# Fitting a nanobody to the reductase component of p-hydroxyphenylacetate 3-hydroxylase

The surface covered by this 112-residue nanobody spans helices, strands and loops, mixing aromatic rings, small nonpolar groups and charged side chains. It belongs to the reductase component of p-hydroxyphenylacetate 3-hydroxylase from Burkholderiaceae. Every complex here is modelled, and every outcome is predicted from those models rather than measured.

Target sequence: MMLFEEASVNATFDASHFRHALGRFATGVTIVTTTTPDGTPIGLTANSFNSVSLSPPLVLWSINKRSRSLEVFETSGRFAINVLCADQMPLAARFASPVPDRFEGVQWRSGRGGMPLFDGCVAWFECNLTFKYEGGDHFIFVGEVVDLHHCDRVPLLYAAGAYGVPTPHPDLAIG

Starting nanobody: EVQLVESGGGLVQAGGSLRLSCVASGISFYGRVVAWYRQPPGNERDWVATIFAQVQLYADSVKGRFTVSRDNAKNTLYLQMNSLEPEDTATYYCWDNEYQIWGQGTLVTVSS

Computed backbone of the complex, before any changes:
């Protein structure tokens, strides 16, 4: 006899239902970057970025264990978060797509920490990988921020399976 | 069970058009990175097109001739192929990024 039933949740959902529910939570859009030991840039689009701590300054994102970029991110031990602006919607799609060479024809530069940065973002965080946690089919990467910049541009949003931009809350226009 | 089923292939004359469909079951295409690949006879699979949200990306060899789209209500991905050339002859596959799964493929043969 088990202490409680090994079983199902009384209400079951499938992966599609879960994905639709997750999509109700609007996020920014990032491209997370690193380099190989020989300096080749690597990057992928992610909407799992979040803050963790102010002191020390920590952020997180998660990576699919099946990602072909996983080993490079682990081996590098460093990454940059490029928080995208509205004008960078095509860049977001490119770094989510299996195109043969994501960086071909893309303007980028090395940051002070050596990580690839894209011009025109709303924010940049260069990080040292500090913790790696299991998260089911993903790893959660926690990084300590060692350099950052931001600027006053319109951020790119993602919600309900679509890209968007913020708009002022209508009640603020009244009051 | 997750399945991707392609259809719409066939024999078509050069300069002609075809529309391929990929119907998903067990997953929703909502919010996913979904792509078309093709495998020419005796060759490896080549990326053709990707759709993610409102953005479409194309291989250089098909730009301007092919259009990828989807219908979320029908859970179906489409590839509209115009101005077909003999080098477009291949088995075309639908591919889902998250599960990294393929359909069974649909054969397109373009005769000169």
């Amino acid at each position: 006899m088990m202490l409680f039933e090994e079983a199902s949740v009384n209400a079951t959902f499938d992966a599609s239902h879960f994905r639709h529910a997750l999509g109700r939570f609007a996020t920014g859009v990032t491209i997370v970057t690193t380099t190989t030991p020989d300096g080749t840039p690597i990057g992928l689009t992610a909407n799992s970025f979040n803050s963790v701590s102010l002191s020390p300054p920590l952020v997180l994102w998660s990576i699919n264990k099946r990602s072909r970029s996983l080993e490079v991110f682990e081996t590098s031990g460093r990454f940059a978060i490029n928080v995208l602006c509205a004008d960078q919607m095509p860049l977001a799609a490119r770094f989510a797509s299996p195109v043969p060479d994501r960086f071909e024809g893309v303007q980028w530069r090395s940051g002070r920490g050596g990580m690839p940065l894209f011009d025109g973002c709303v924010a940049w965080f260069e990080c040292n990988l500090t913790f790696k946690y299991e998260g089911g089919d993903h790893f959660i990467f926690v990084g300590e921020v060692v350099d950052l910049h931001h600027c006053d541009r319109v951020p790119l949003l993602y919600a309900a399976g679509a890209y968007g931009v913020p708009t002022p809350h209508p009640d603020l226009a009244i009051g | 069970e997750v399945q991707l089923v392609e259809s719409g292939g066939g024999l078509v004359q050069a300069g002609g058009s075809l529309r391929l469909s990929c119907v998903a079951s067990g997953i929703s295409f909502y919010g996913r990175v979904v792509a078309w690949y093709r495998q020419p006879p005796g060759n490896e699979r080549d990326w053709v097109a990707t759709i993610f949200a409102q953005v479409q990306l194309y291989a250089d060899s098909v730009k301007g001739r092919f259009t990828v789209s989807r219908d979320n209500a029908k859970n179906t991905l489409y590839l509209q192929m115009n101005s077909l050339e003999p080098e477009d002859t291949a088995t075309y596959y639908c591919w889902d990024n998250e599960y990294q799964i393929w359909g069974q493929g649909t054969l397109v043969t373009v005769s000169s």

Numbering runs sequentially along each chain, without an antibody scheme. Residues belong to the binder unless marked as the target's. Each candidate is built on and compared with the current lead, initially the starting nanobody.

## Candidate 1

What does V33F do in CDR1?

Computed binding goes down sharply. V33 rests against target A96, whereas the mutant has no reliable placement. The ring may be too large for this spot.

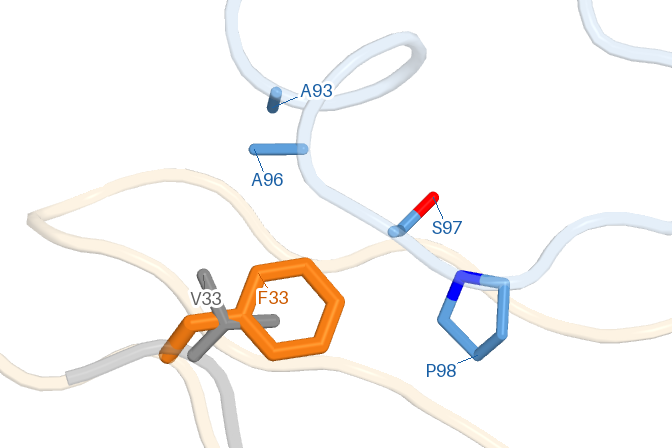
V33F beside target A96 and S97, with the old side chain gray, the new one orange and target residues blue. Dashes in these pictures mark polar contacts in a single prediction; the text goes by what most predictions agree on, which may be fewer bonds.

## Candidate 2

How does F52H in CDR2 fare?

Predicted binding is improved, making this the current lead. F52 lies against target A96, Y158 and Y163. Histidine gives up the alanine contact but still touches both tyrosines and now hydrogen-bonds to them. A compact polar ring appears to suit their hydroxyl groups.

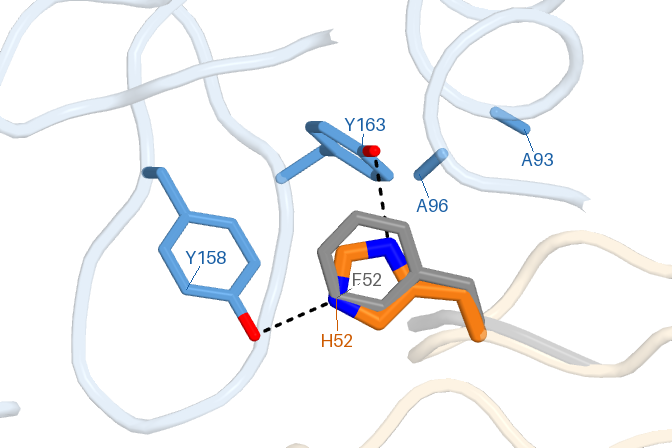
F52H among target A96, Y158 and Y163.

## Candidate 3

What follows from pairing Y30F with R32S in CDR1?

Predicted binding is essentially unchanged, so neither is kept. F30 still touches target H20, A160 and G161, but trades a hydrogen bond to the target A160 backbone for one from its own backbone to target R19. S32 replaces a like charge near that arginine with a hydrogen bond, while E98 loses its salt bridge to it. Gains and losses may cancel.

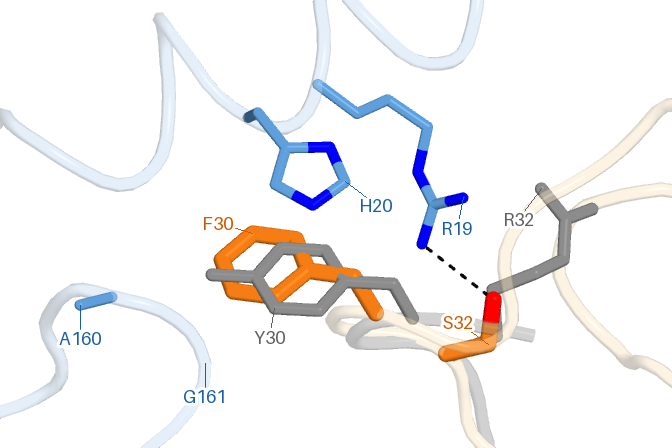
Y30F and R32S near target R19, H20, A160 and G161.

## Candidate 4

What if Q56E accompanies Y30F and R32S?

The score is again about level, and the current lead stays. The CDR1 contacts shift as before, and position 56 in CDR2 makes no lasting target contact as either residue.

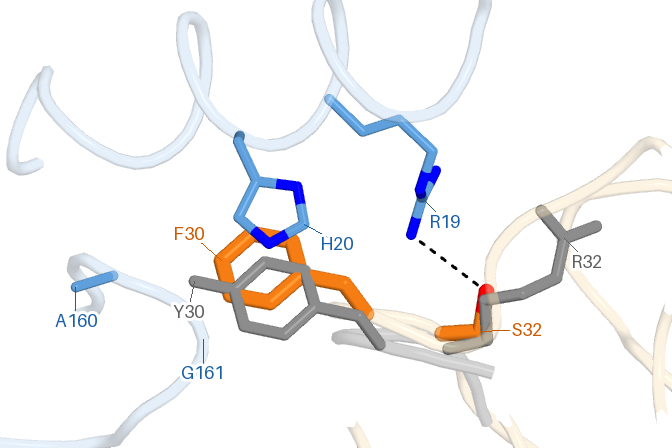
The Y30F and R32S mutations beside target R19, H20, A160 and G161.

## Candidate 5

How do Y30F and A53G perform together?

Computed binding holds about steady, and neither is retained. F30 loses the hydrogen bond to target A160 but leans on target R19. In CDR2, A53 touches target Y163, whereas glycine only grazes target Y158, G161 and A162.

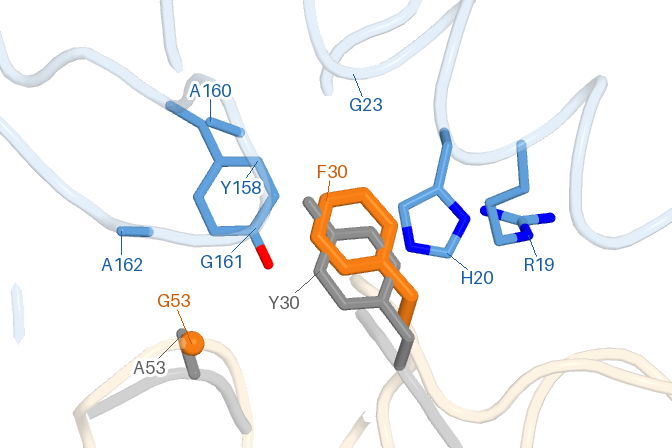
Y30F and A53G with target R19, Y158, A160 and A162.

## Candidate 6

What about Y30F with E98D in CDR3?

Expected affinity is about the same, leaving the current lead in place. F30 makes the same exchange as in candidate 5. The shorter D98 preserves the salt bridge to target R19 and adds a backbone hydrogen bond to target N64, without a net gain for the pair.

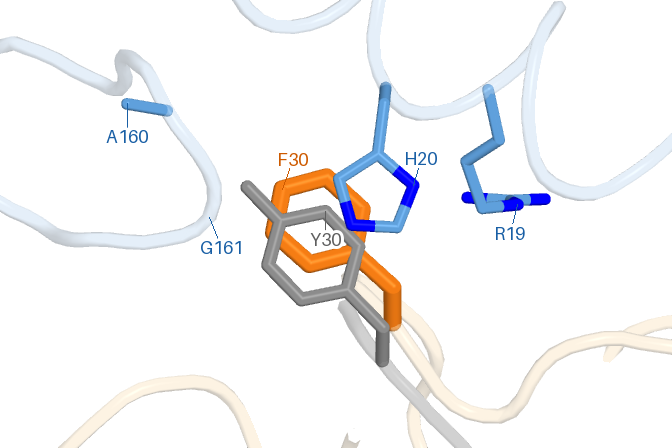
Y30F facing target R19, H20, A160 and G161.

## Candidate 7

What comes of combining H52Y, A53G and E98D?

This candidate is far inferior by the score. No dependable pose emerges to compare with the current lead's contacts at target Y158, Y163 and R19. Since A53G and E98D each appear in neutral combinations, suspicion falls on the larger ring at 52, though it is not tested alone.

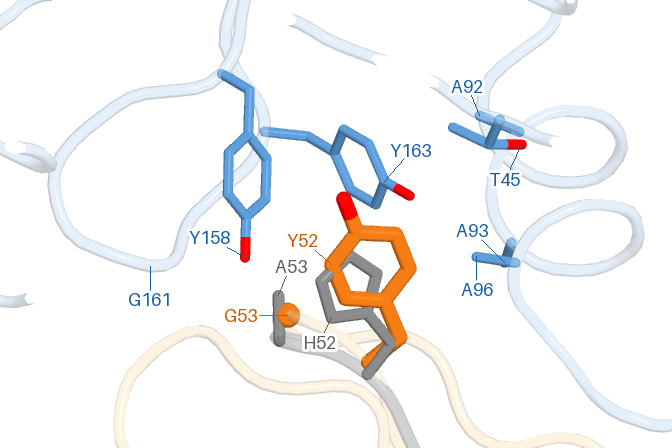
H52Y and A53G near target A96, Y158 and Y163.

## Candidate 8

How does CDR2 respond to H52M, Q54F and L57F?

Predicted binding is greatly reduced, and the binder's position becomes uncertain. In the current lead, H52 hydrogen-bonds to target Y158 and Y163, Q54 bonds to the latter's backbone, and L57 touches target A93 and R94. Lost polar groups or added bulk could be responsible.

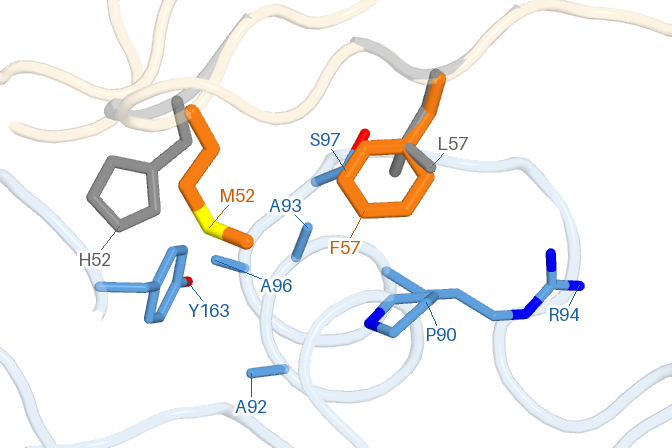
H52M and L57F, overlaid on the earlier design's pose, near target A93, R94 and Y163.

## Candidate 9

What is the effect of G31D with E98Y?

Computed binding scarcely moves, so neither carries forward. G31 only brushes target Y158, while D31 hydrogen-bonds to it and forms a salt bridge with target R19. Y98 gives up its predecessor's bridge to that arginine, instead bonding to target D137 and touching target H138. Relocating the acid may be an even trade.

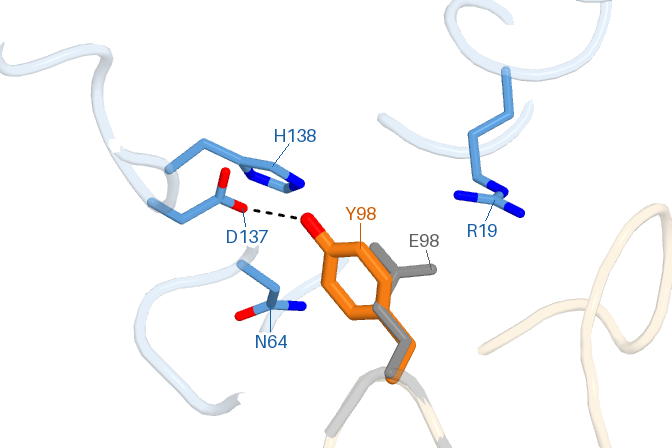
E98Y among target R19, N64, D137 and H138.

## Candidate 10

Where does R32S with L57V leave the design?

It is expected to be a stronger binder and becomes the current lead. S32 hydrogen-bonds to target R19, removing a neighbouring positive charge. V57 keeps target A93 and exchanges target R94 for S97. Relief of repulsion plausibly outweighs losses elsewhere, including Y30's bond to target A160, but neither mutation is isolated.

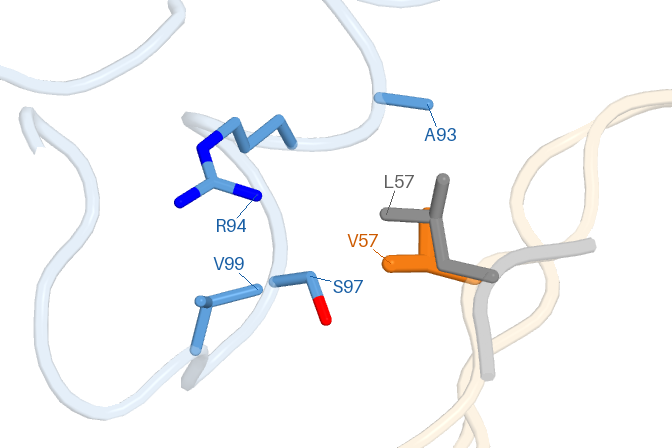
L57V beside target A93, R94 and S97.

## Candidate 11

What happens with V57L, E98D and Q100Y?

Computed binding goes up, and all three enter the current lead. Position 57 returns to leucine, still touching target A93. D98 forms a salt bridge with target R19, which E98 merely touches in the preceding lead. In CDR3, Q100 contacts only target R66, whereas tyrosine spreads across target N64, R66 and S67 and hydrogen-bonds to that serine's backbone. Elsewhere, N97 gains a bond to the target A96 backbone. The credit belongs to the set.

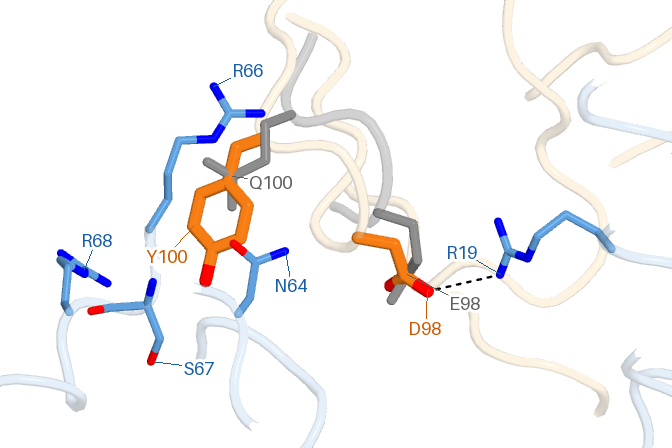
Q100Y and E98D with target R19, N64, R66 and S67.

## Candidate 12

How do V33I, T50I and Y100W compare?

Together they are expected to reduce affinity. I33 still meets target A96, but I50 in CDR2 cannot make threonine's hydrogen bond to target S97. W100 retains only target R66, losing the bond to target S67. The missing hydroxyls offer a likely explanation.

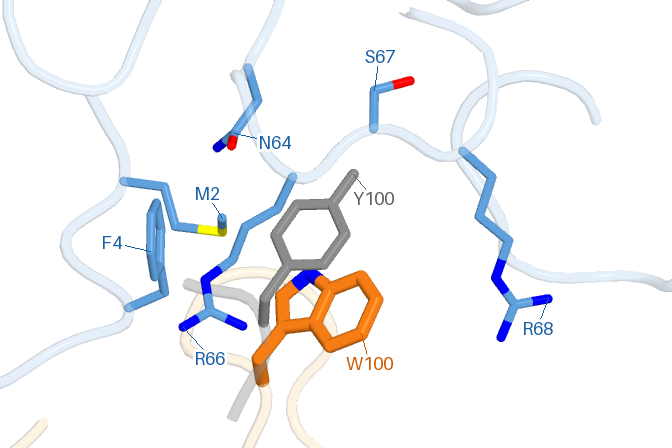
Y100W near target N64, R66 and S67.

## Candidate 13

What do S28R and A53E bring?

The result is expected to be a much weaker binder. Position 28 in CDR1 touches target S16 either way. E53 leaves target Y163 for Y158 and G161, hydrogen-bonding to the new tyrosine partner. Confining a charge there may be costly, but the contacts do not clearly explain so large a drop.

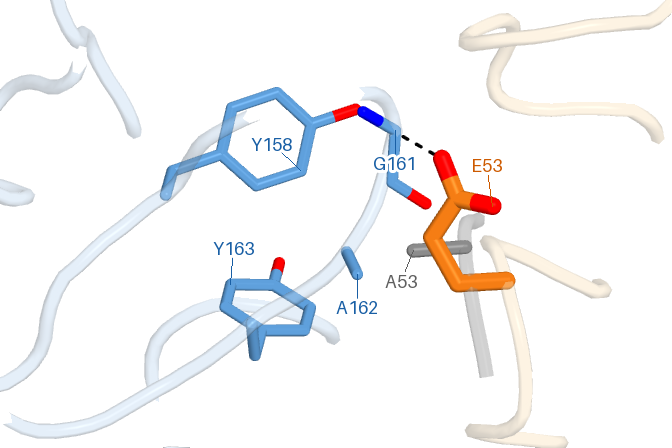
A53E among target Y158, G161 and Y163.

## Candidate 14

What results from G26L, V33L and Y100Q?

Predicted binding is steeply reduced. L26 in CDR1 only skims target A15, and L33 reaches target S97 as well as A96. Q100 keeps target N64 and R66 but loses both contact and hydrogen bond with target S67. That loss and extra bulk at 33 may each contribute.

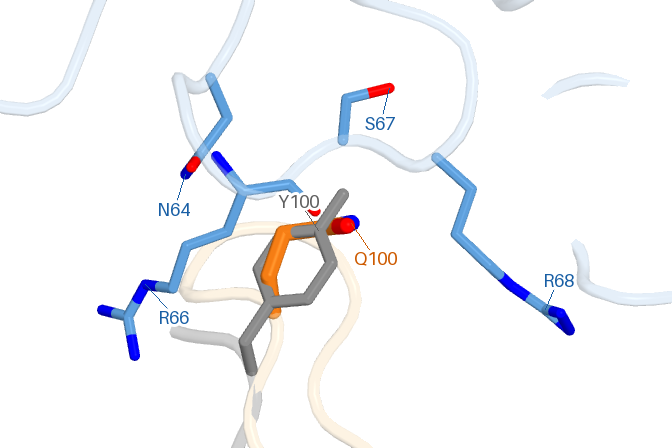
Y100Q beside target N64, R66 and S67.

## Candidate 15

What does Y100S do alone?

It is inferior by the score. Serine touches only target R66, and N97 loses its bond to target A96. A hydroxyl alone seems insufficient: tyrosine's ring probably supplies both a contact surface and the reach to the target S67 backbone.

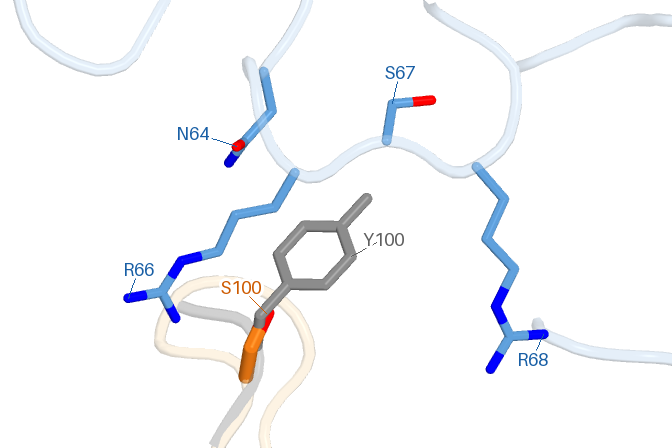
Y100S facing target N64, R66 and S67.

## Candidate 16

How does S32K affect the design?

Computed binding goes down. Lysine replaces serine's hydrogen bond to target R19 with a nearby like charge, and G31 loses its backbone bond to the same arginine. This supports the inference that positive charge is unfavorable at 32.

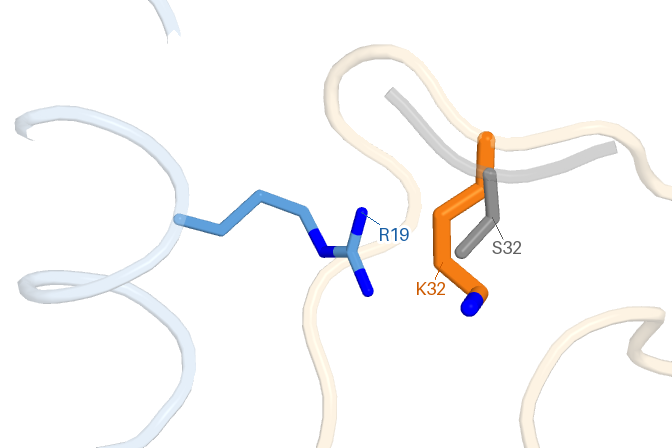
S32K next to target R19.

## Candidate 17

What changes with Y30F and G31Y?

Predicted binding is roughly unchanged, and the current lead stands. F30 still touches target A160 and G161 but loses its hydrogen bonds and its contacts with target R19 and H20. Y31 keeps glycine's backbone bond and covers all these residues plus target G23, perhaps compensating.

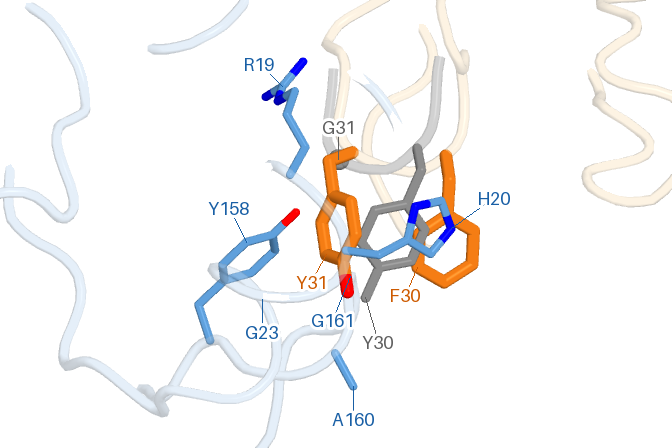
Y30F and G31Y among target R19, H20, G23, A160 and G161.

## What the predictions favor

Candidate 11 is the best design overall, carrying R32S, F52H, E98D and Q100Y. Its predicted binding is far better than the starting nanobody's, and its interface is modelled with confidence.

Final sequence: EVQLVESGGGLVQAGGSLRLSCVASGISFYGSVVAWYRQPPGNERDWVATIHAQVQLYADSVKGRFTVSRDNAKNTLYLQMNSLEPEDTATYYCWDNDYYIWGQGTLVTVSS

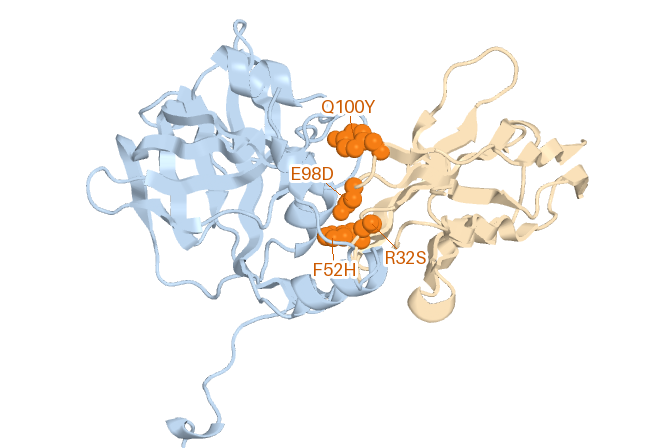
The whole final complex, with the target pale blue, the binder pale orange and side chains that differ from the start as orange spheres.

Around target R19, the predictions favor a small, neutral hydrogen-bonding residue at 32 and a nearby acid, here D98. At target Y158 and Y163 they favor the compact polar ring of H52, the only gain traced to a single mutation. Along target N64, R66 and S67 they favor Y100, with both ring and hydroxyl.

The rest of the modelled interface rests on an aromatic residue at 30, hydrogen bonds from T50 and Q54, and nonpolar contacts from V33, A53, V55 and L57. Framework residues Y37 and W47 cover target P98 to P100.

The predictions argue against phenylalanine at 33, lysine at 32 and serine at 100. Less directly, because the evidence comes from combinations, they also discourage tyrosine or methionine at 52, glutamate at 53 and removing the hydroxyl at 50.